# Mutating a minibinder against a Methylobacterium polyhydroxyalkanoic acid system protein

The target was a polyhydroxyalkanoic acid system protein from Methylobacterium, possibly a single domain of it.

Target sequence: MAKQIVITVPHSLATEEVRRRLDRHTDWAKRRLEKDNIKIAIEDWHGNARGFAARALGQNVSGSLDIGEDALRLTAALPLTLGLFSPVLEAAARHYAAELLA

Starting binder sequence: NEEEEKFEELMERLSELAEEFAEKLEEGKVEDAIELLEEMLELIEDFMEEMPDIDVDVKKYLLGISYMFRFSYELLKPD

A model of the two together, with the target as the first chain:
Amino acid sequence: MAKQIVITVPHSLATEEVRRRLDRHTDWAKRRLEKDNIKIAIEDWHGNARGFAARALGQNVSGSLDIGEDALRLTAALPLTLGLFSPVLEAAARHYAAELLA
Amino acid sequence: NEEEEKFEELMERLSELAEEFAEKLEEGKVEDAIELLEEMLELIEDFMEEMPDIDVDVKKYLLGISYMFRFSYELLKPD
């Protein structure tokens, strides 16, 4: 069982620019997570959508990014046990995405 | 028992800090939010150090929460 979070962040960029920014930050994020022994897999782009998965301590997080014309949507599935504090991650991710797309 | 009572105190404190964290981000006070995350991480670390023999399922739970908080911290902290 998993808790699903959905974050929608508006943007006024070309979808190609959003994709470019996401690619740069994906490389950065992957390096940081690997330093903490978190395994992350990031799928190739399929149109303007891309899936991801992370694994640590036998727990999995998976999700997808969807670039719309006017908004970025992030969906993620977290282990249910983390659900009590998932609002912390949601708030941080929303802030990060808003800064990225500013 | 004493371990359960301290675990409940930890959960209550973390919940209070999580609410403050969300408020600070809504106010645009990112540095304050980062400090709250640091406090949350320290509380978990201190709890596990104080209770090294705690049940393995509880330890896994706290480590999972800690990873989630650290990722959140990295999202907020600039390079």

All complex structures were predicted, and every effect on binding was computed from those models rather than measured.

## 1. F71S and S72G

In the binder's third helix, Phe71 packed against target Leu33 and Leu89, while Ser72 only grazed Val88, Leu89 and Ala92. The mutant carrying F71S and S72G came out behind the starting design in the prediction.

Ser71 and Gly72 made only glancing contacts, and binder Leu75 lost target Ala92, although binder Arg70 and Glu74 gained contacts with target Asp36 and Arg32. Removing the ring probably left hydrophobic surface uncovered, but glycine may also have loosened the helix. The starting design remained the current lead.

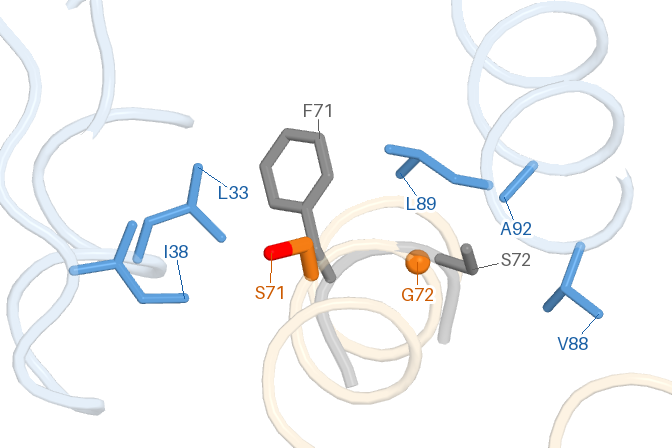
F71S and S72G near target Leu33, Ile38, Val88, Leu89 and Ala92, with old side chains in gray, new ones in orange and target residues in blue. Each close-up shows one of several predicted models, with close polar atoms joined by dashes; the text follows the consensus of the predictions, so the two can differ.

## 2. F21I

Phe21, in the binder's first helix, rested on target Val88. F21I left predicted affinity about the same.

Ile21 had no consistent contact with the target, suggesting that the ring's contact with Val88 contributed little. The mutation was not kept.

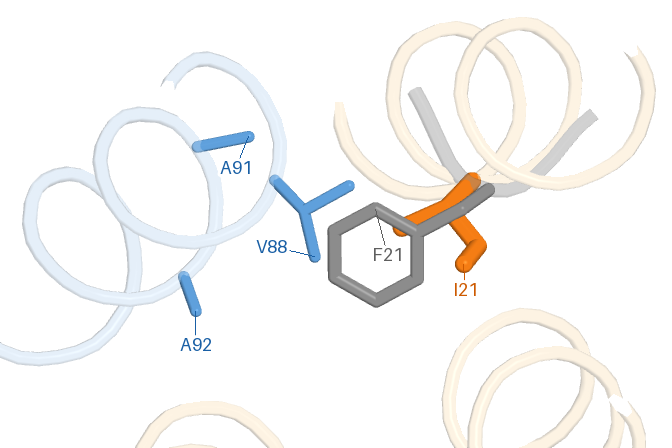
F21I beside target Val88, Ala91 and Ala92.

## 3. F21V and I65R

F21V shortened the same binder residue over target Val88, and I65R replaced a third-helix isoleucine lying against target Phe85. This mutant fell far behind the current lead in the prediction.

No reliable binding pose emerged. Since isoleucine had been tolerated at position 21, the likelier culprit was a charged arginine beside hydrophobic Phe85, though neither mutation was tested alone. Both were dropped.

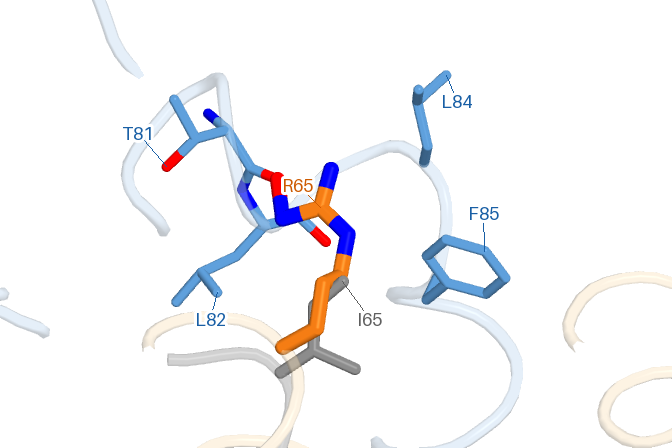
I65R near target Thr81, Leu82, Leu84 and Phe85.

## 4. L25I and P78H

Binder Leu25, in the first helix, touched target Ala91, whereas Pro78, in the loop after the third helix, made no lasting contact. Together, L25I and P78H were expected to enhance affinity.

Ile25 kept the Ala91 contact, and His78 packed against target Trp28 and Tyr96. Binder Ala18, Tyr67 and Phe71 also picked up target Phe85, Asp36 and Ala29, respectively. A histidine ring meeting aromatic side chains plausibly extended the interface, but the two mutations' contributions could not be separated. This mutant became the current lead.

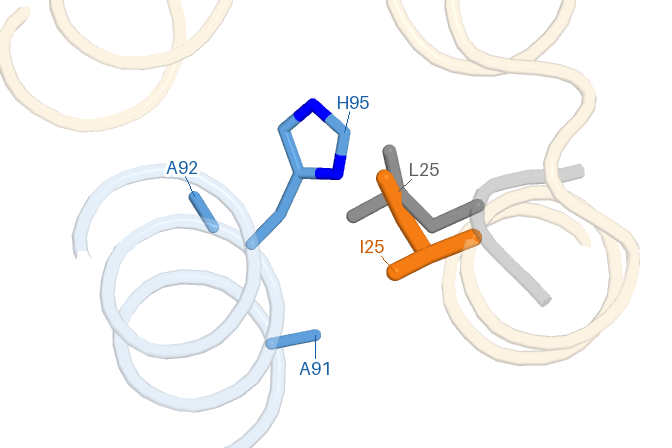
L25I beside target Ala91, Ala92 and His95.

## 5. L14P and E74D

Leu14 of the binder's first helix lay on target Phe85. Glu74 of the third helix packed against target Trp28 and Arg32, forming a salt bridge with the latter. With L14P and E74D, the prediction was essentially level with the current lead.

Pro14 still touched Phe85, and the shorter Asp74 preserved both the packing and the salt bridge. Binder Met40 gained target Val88, and binder Phe71 gained Trp28 and Arg32. Retaining the charge probably helped, although proline usually strains a helix and the model may have understated that cost. Neither mutation was carried forward.

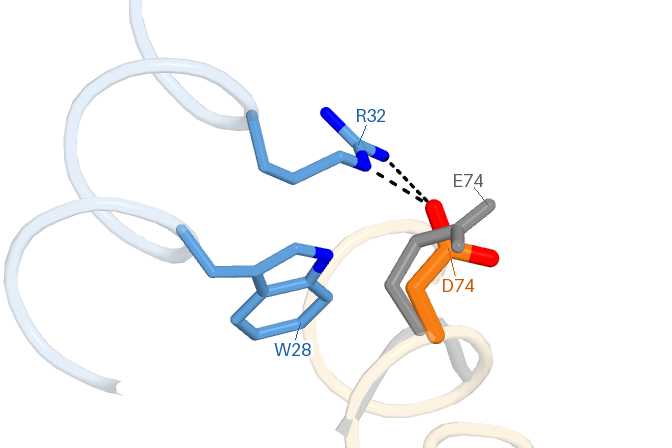
E74D beside target Trp28 and Arg32.

## 6. E74R and L76K

E74R reversed the charge of the binder residue paired with target Arg32. L76K put a lysine where binder Leu76, in the same helix, had packed against target Ala92 and His95. The pair was expected to reduce affinity sharply.

The complex could no longer be modelled with confidence. Repulsion from Arg32 and the loss of leucine's hydrophobic packing were both plausible causes. The current lead stayed.

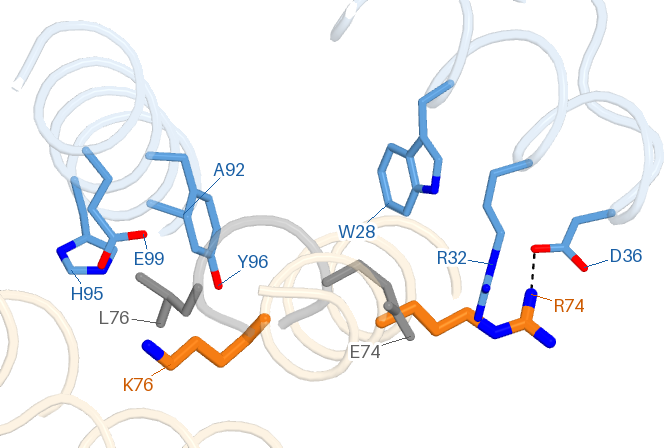
E74R and L76K near target Trp28, Arg32, Ala92, His95 and Tyr96.

## 7. A18I

Binder Ala18, in the first helix, touched target Phe85. A18I made no appreciable difference to predicted binding.

Ile18 reached both Phe85 and Val88, and binder Leu37 also met Val88. There was apparently room for a larger side chain, but the added contacts brought no advantage, and alanine was retained.

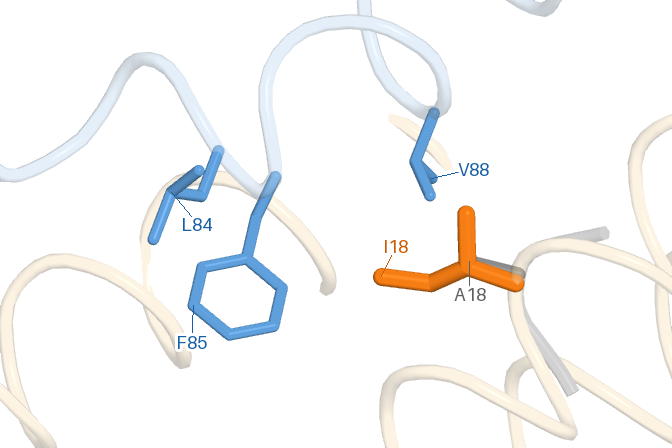
A18I near target Leu84, Phe85 and Val88.

## 8. M68I and S72Y

In the binder's third helix, Met68 packed against target Phe85, Ser86 and Leu89, while Ser72 lightly brushed Val88, Leu89 and Ala92. The prediction put the mutant with M68I and S72Y far behind the current lead.

It gave no dependable pose. Tyrosine may have been too bulky for the space between the helices, and branched isoleucine may have fitted poorly where flexible methionine had lain. Both mutations were discarded.

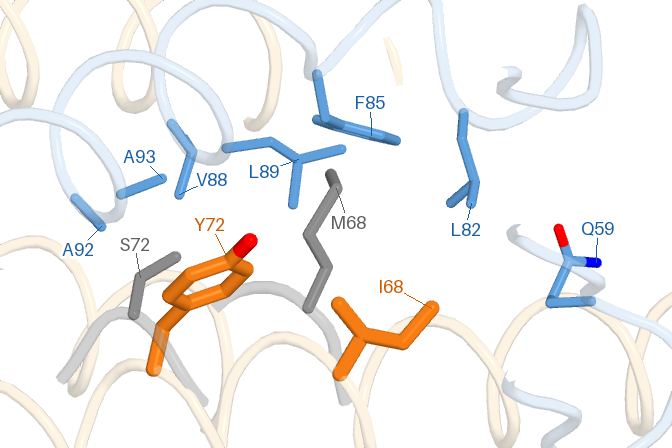
M68I and S72Y near target Leu82, Phe85, Val88, Leu89 and Ala92.

## 9. Y67F

Binder Tyr67, in the third helix, contacted target Asp36 and the loop residues Ile38 and Leu57. Removing its hydroxyl through Y67F was expected to reduce affinity.

Phe67 kept Asp36 and Ile38 but exchanged Leu57 for Leu33, and binder Phe71 lost target Ala29. The hydroxyl may have helped position the ring at this partly polar spot, although no hydrogen bond was identified. Tyrosine stayed.

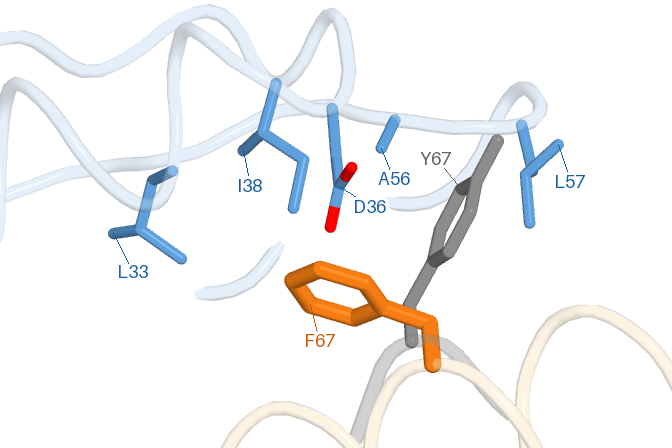
Y67F among target Leu33, Asp36, Ile38, Ala56 and Leu57.

## 10. S15D

Ser15, in the binder's first helix, only skimmed target Phe85. The S15D mutant came out about even with the current lead in the prediction.

Asp15 was equally marginal, so its charge probably sat too far toward the periphery to matter. It was not adopted.

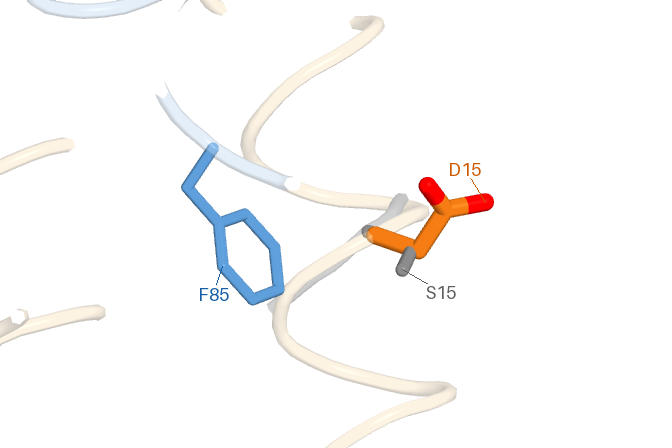
S15D near target Phe85.

## 11. R70H

Binder Arg70, in the third helix, formed a salt bridge with target Asp36 but also lay close to positively charged Arg32. Predicted affinity hardly moved with R70H.

His70 gave up the salt bridge and hydrogen-bonded to Arg32. That bond and the relief of repulsion may have offset the loss. The current lead kept its arginine.

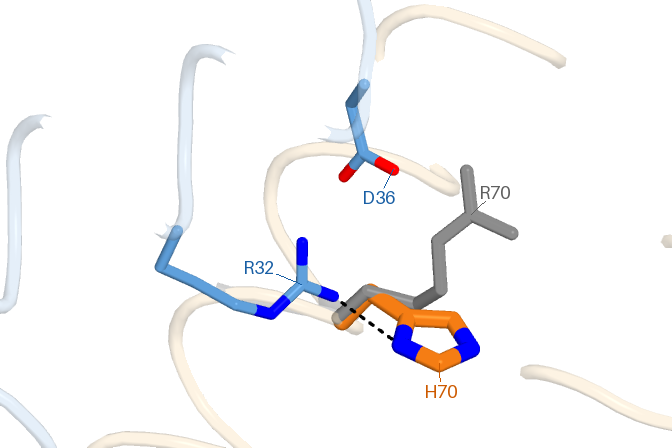
R70H beside target Arg32 and Asp36.

## 12. F21W and E74M

F21W enlarged the binder ring on target Val88, while E74M removed the charge from the binder residue that touched target Trp28 and paired with Arg32. A large reduction in affinity was expected for this mutant.

Trp21 spread over Val88, Ala91 and Ala92. Met74 packed against Trp28, Ala29 and Arg32, but the salt bridge was gone. Binder Ile25, Tyr67 and Phe71 lost target Ala91, Asp36 and Ala29, respectively. The missing charge pair, displacement by the bulky tryptophan, or both could have been responsible. Neither mutation was kept.

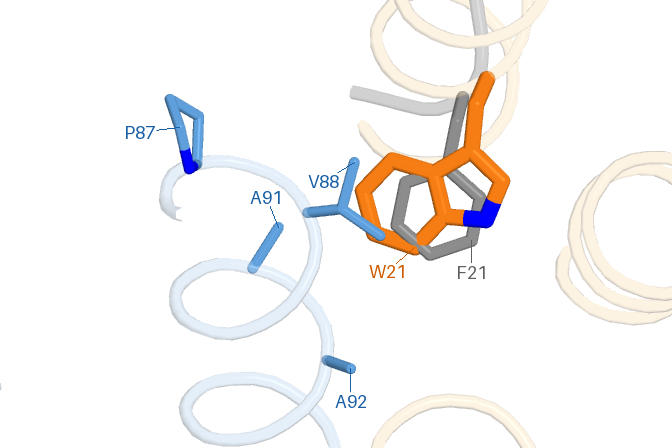
F21W near target Pro87, Val88, Ala91 and Ala92.

## 13. Y61D

Tyr61, early in the binder's third helix, packed against target Thr81. The Y61D mutant came out ahead of the current lead in the prediction.

Asp61 still touched Thr81 and added a hydrogen bond to Gln59, on a target strand, while binder Ala18 lost target Phe85. A short hydrogen-bond acceptor seemed to suit these polar neighbours better than a large ring. This mutant became the current lead, carrying Y61D alongside L25I and P78H.

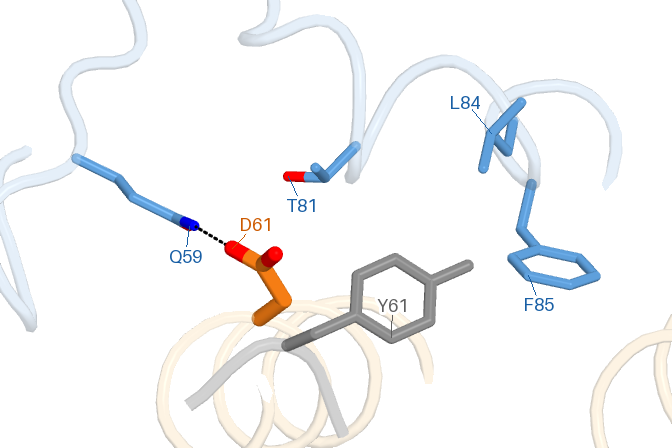
Y61D near target Gln59, Thr81, Leu84 and Phe85.

## 14. I65L and M68L

Binder Ile65 lay on target Phe85, and Met68, a helical turn away, contacted Leu82, Phe85, Ser86 and Leu89. I65L and M68L together came out behind in the prediction.

Leu65 kept Phe85 and added Leu82, and binder Ala18 regained Phe85. Leu68 retained Leu82 and Leu89 and reached Val88, but lost Phe85 and Ser86. Side-chain shape probably mattered here beyond hydrophobicity, although the loss could not be assigned to either mutation. The current lead stood.

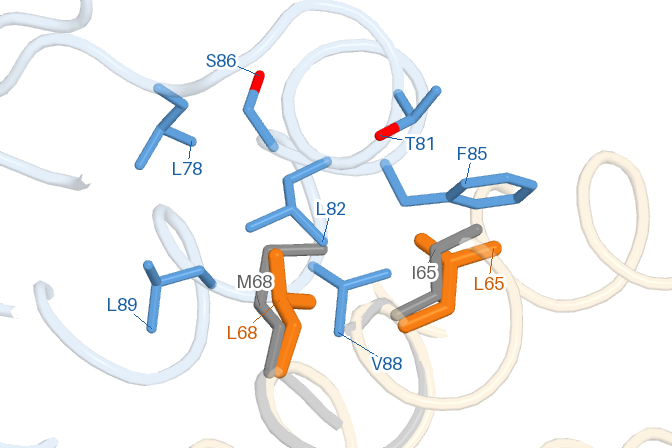
I65L and M68L near target Leu82, Phe85, Ser86, Val88 and Leu89.

## 15. L76Y

Binder Leu76 packed against target Ala92 and His95. L76Y was expected to reduce affinity.

Tyr76 held both contacts and added a hydrogen bond to the Ala92 backbone. However, binder Met68 lost target Ser86, and binder Phe71 lost Leu89. The larger ring may have shifted the third helix, costing more in central packing than the new bond supplied. Leucine was retained.

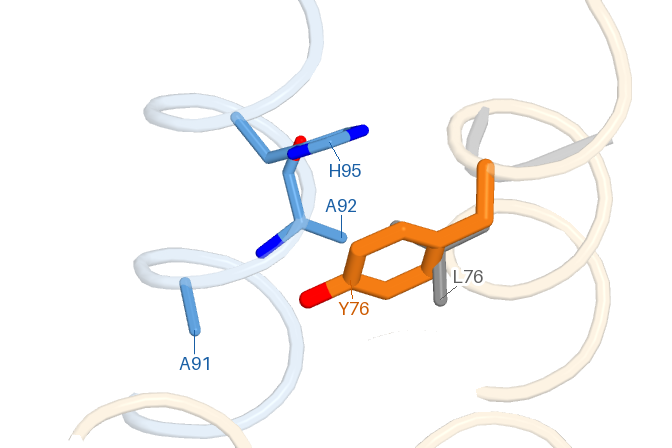
L76Y beside target Ala91, Ala92 and His95.

## 16. F21H and F69Y

Binder Phe21 touched target Val88 and Ala91, while Phe69, in the third helix, packed against Phe85 and Val88. The mutant combining F21H and F69Y trailed the current lead in the prediction.

His21 kept only Val88, Tyr69 kept both partners, and binder Met40 gained Val88. These small shifts did not clearly explain the result. Both mutations brought polar groups to a hydrophobic patch, which may have carried a desolvation cost. Neither was kept.

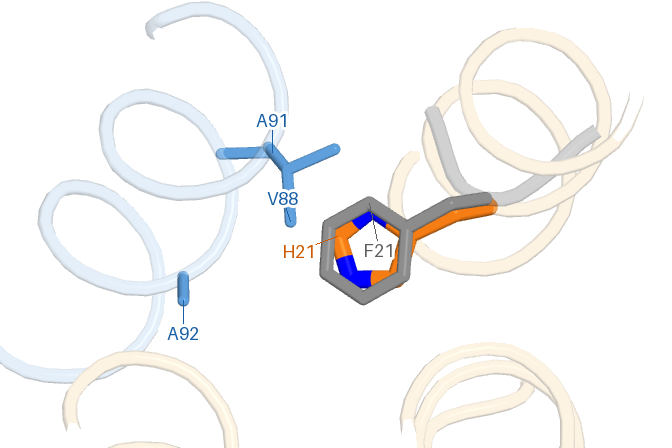
F21H near target Val88, Ala91 and Ala92.

## The resulting design

The best design overall was mutant 13, carrying L25I, P78H and Y61D. It came out far ahead of the starting design in the prediction, with a confidently modelled interface.

Final binder sequence: NEEEEKFEELMERLSELAEEFAEKIEEGKVEDAIELLEEMLELIEDFMEEMPDIDVDVKKDLLGISYMFRFSYELLKHD

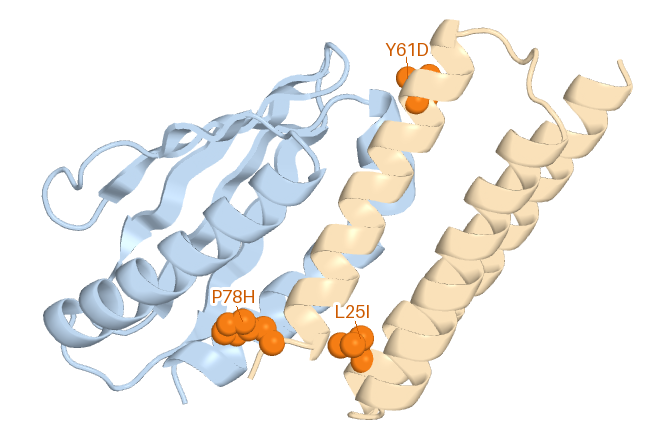
The whole final complex, with the target in pale blue, the binder in pale orange and the side chains that differ from the start as orange spheres.

## What this target wants from a binder

The predictions favored a hydrophobic helix face laid along target Phe85, Val88, Leu89 and Ala92. Binder Ile65, Met68, Phe69, Phe71, Leu75 and Leu76 carried this core, supported by Met11, Leu14, Phe21, Ile25 and Leu37 from the other helices. The favored designs kept flexible methionine at 68, phenylalanine at 69 and 71, leucine at 76 and a small serine at 72, though much of this evidence came from paired mutations.

Around the core, the models favored an acidic residue at binder position 74 facing target Arg32, tyrosine at 67 near Asp36 and Leu57, and aspartate at 61 reaching Gln59. Histidine at 78, introduced together with Ile25, extended the interface to target Trp28 and Tyr96. Binder positions 15, 18, 21 and 70 each tolerated a single substitution without predicted gain.

The predictions argued against charged or more polar side chains on the hydrophobic patch, against losing the acid at 74, and against bulky rings at 72 or 76. Added contacts alone did not ensure better predicted binding, particularly when existing packing was lost elsewhere.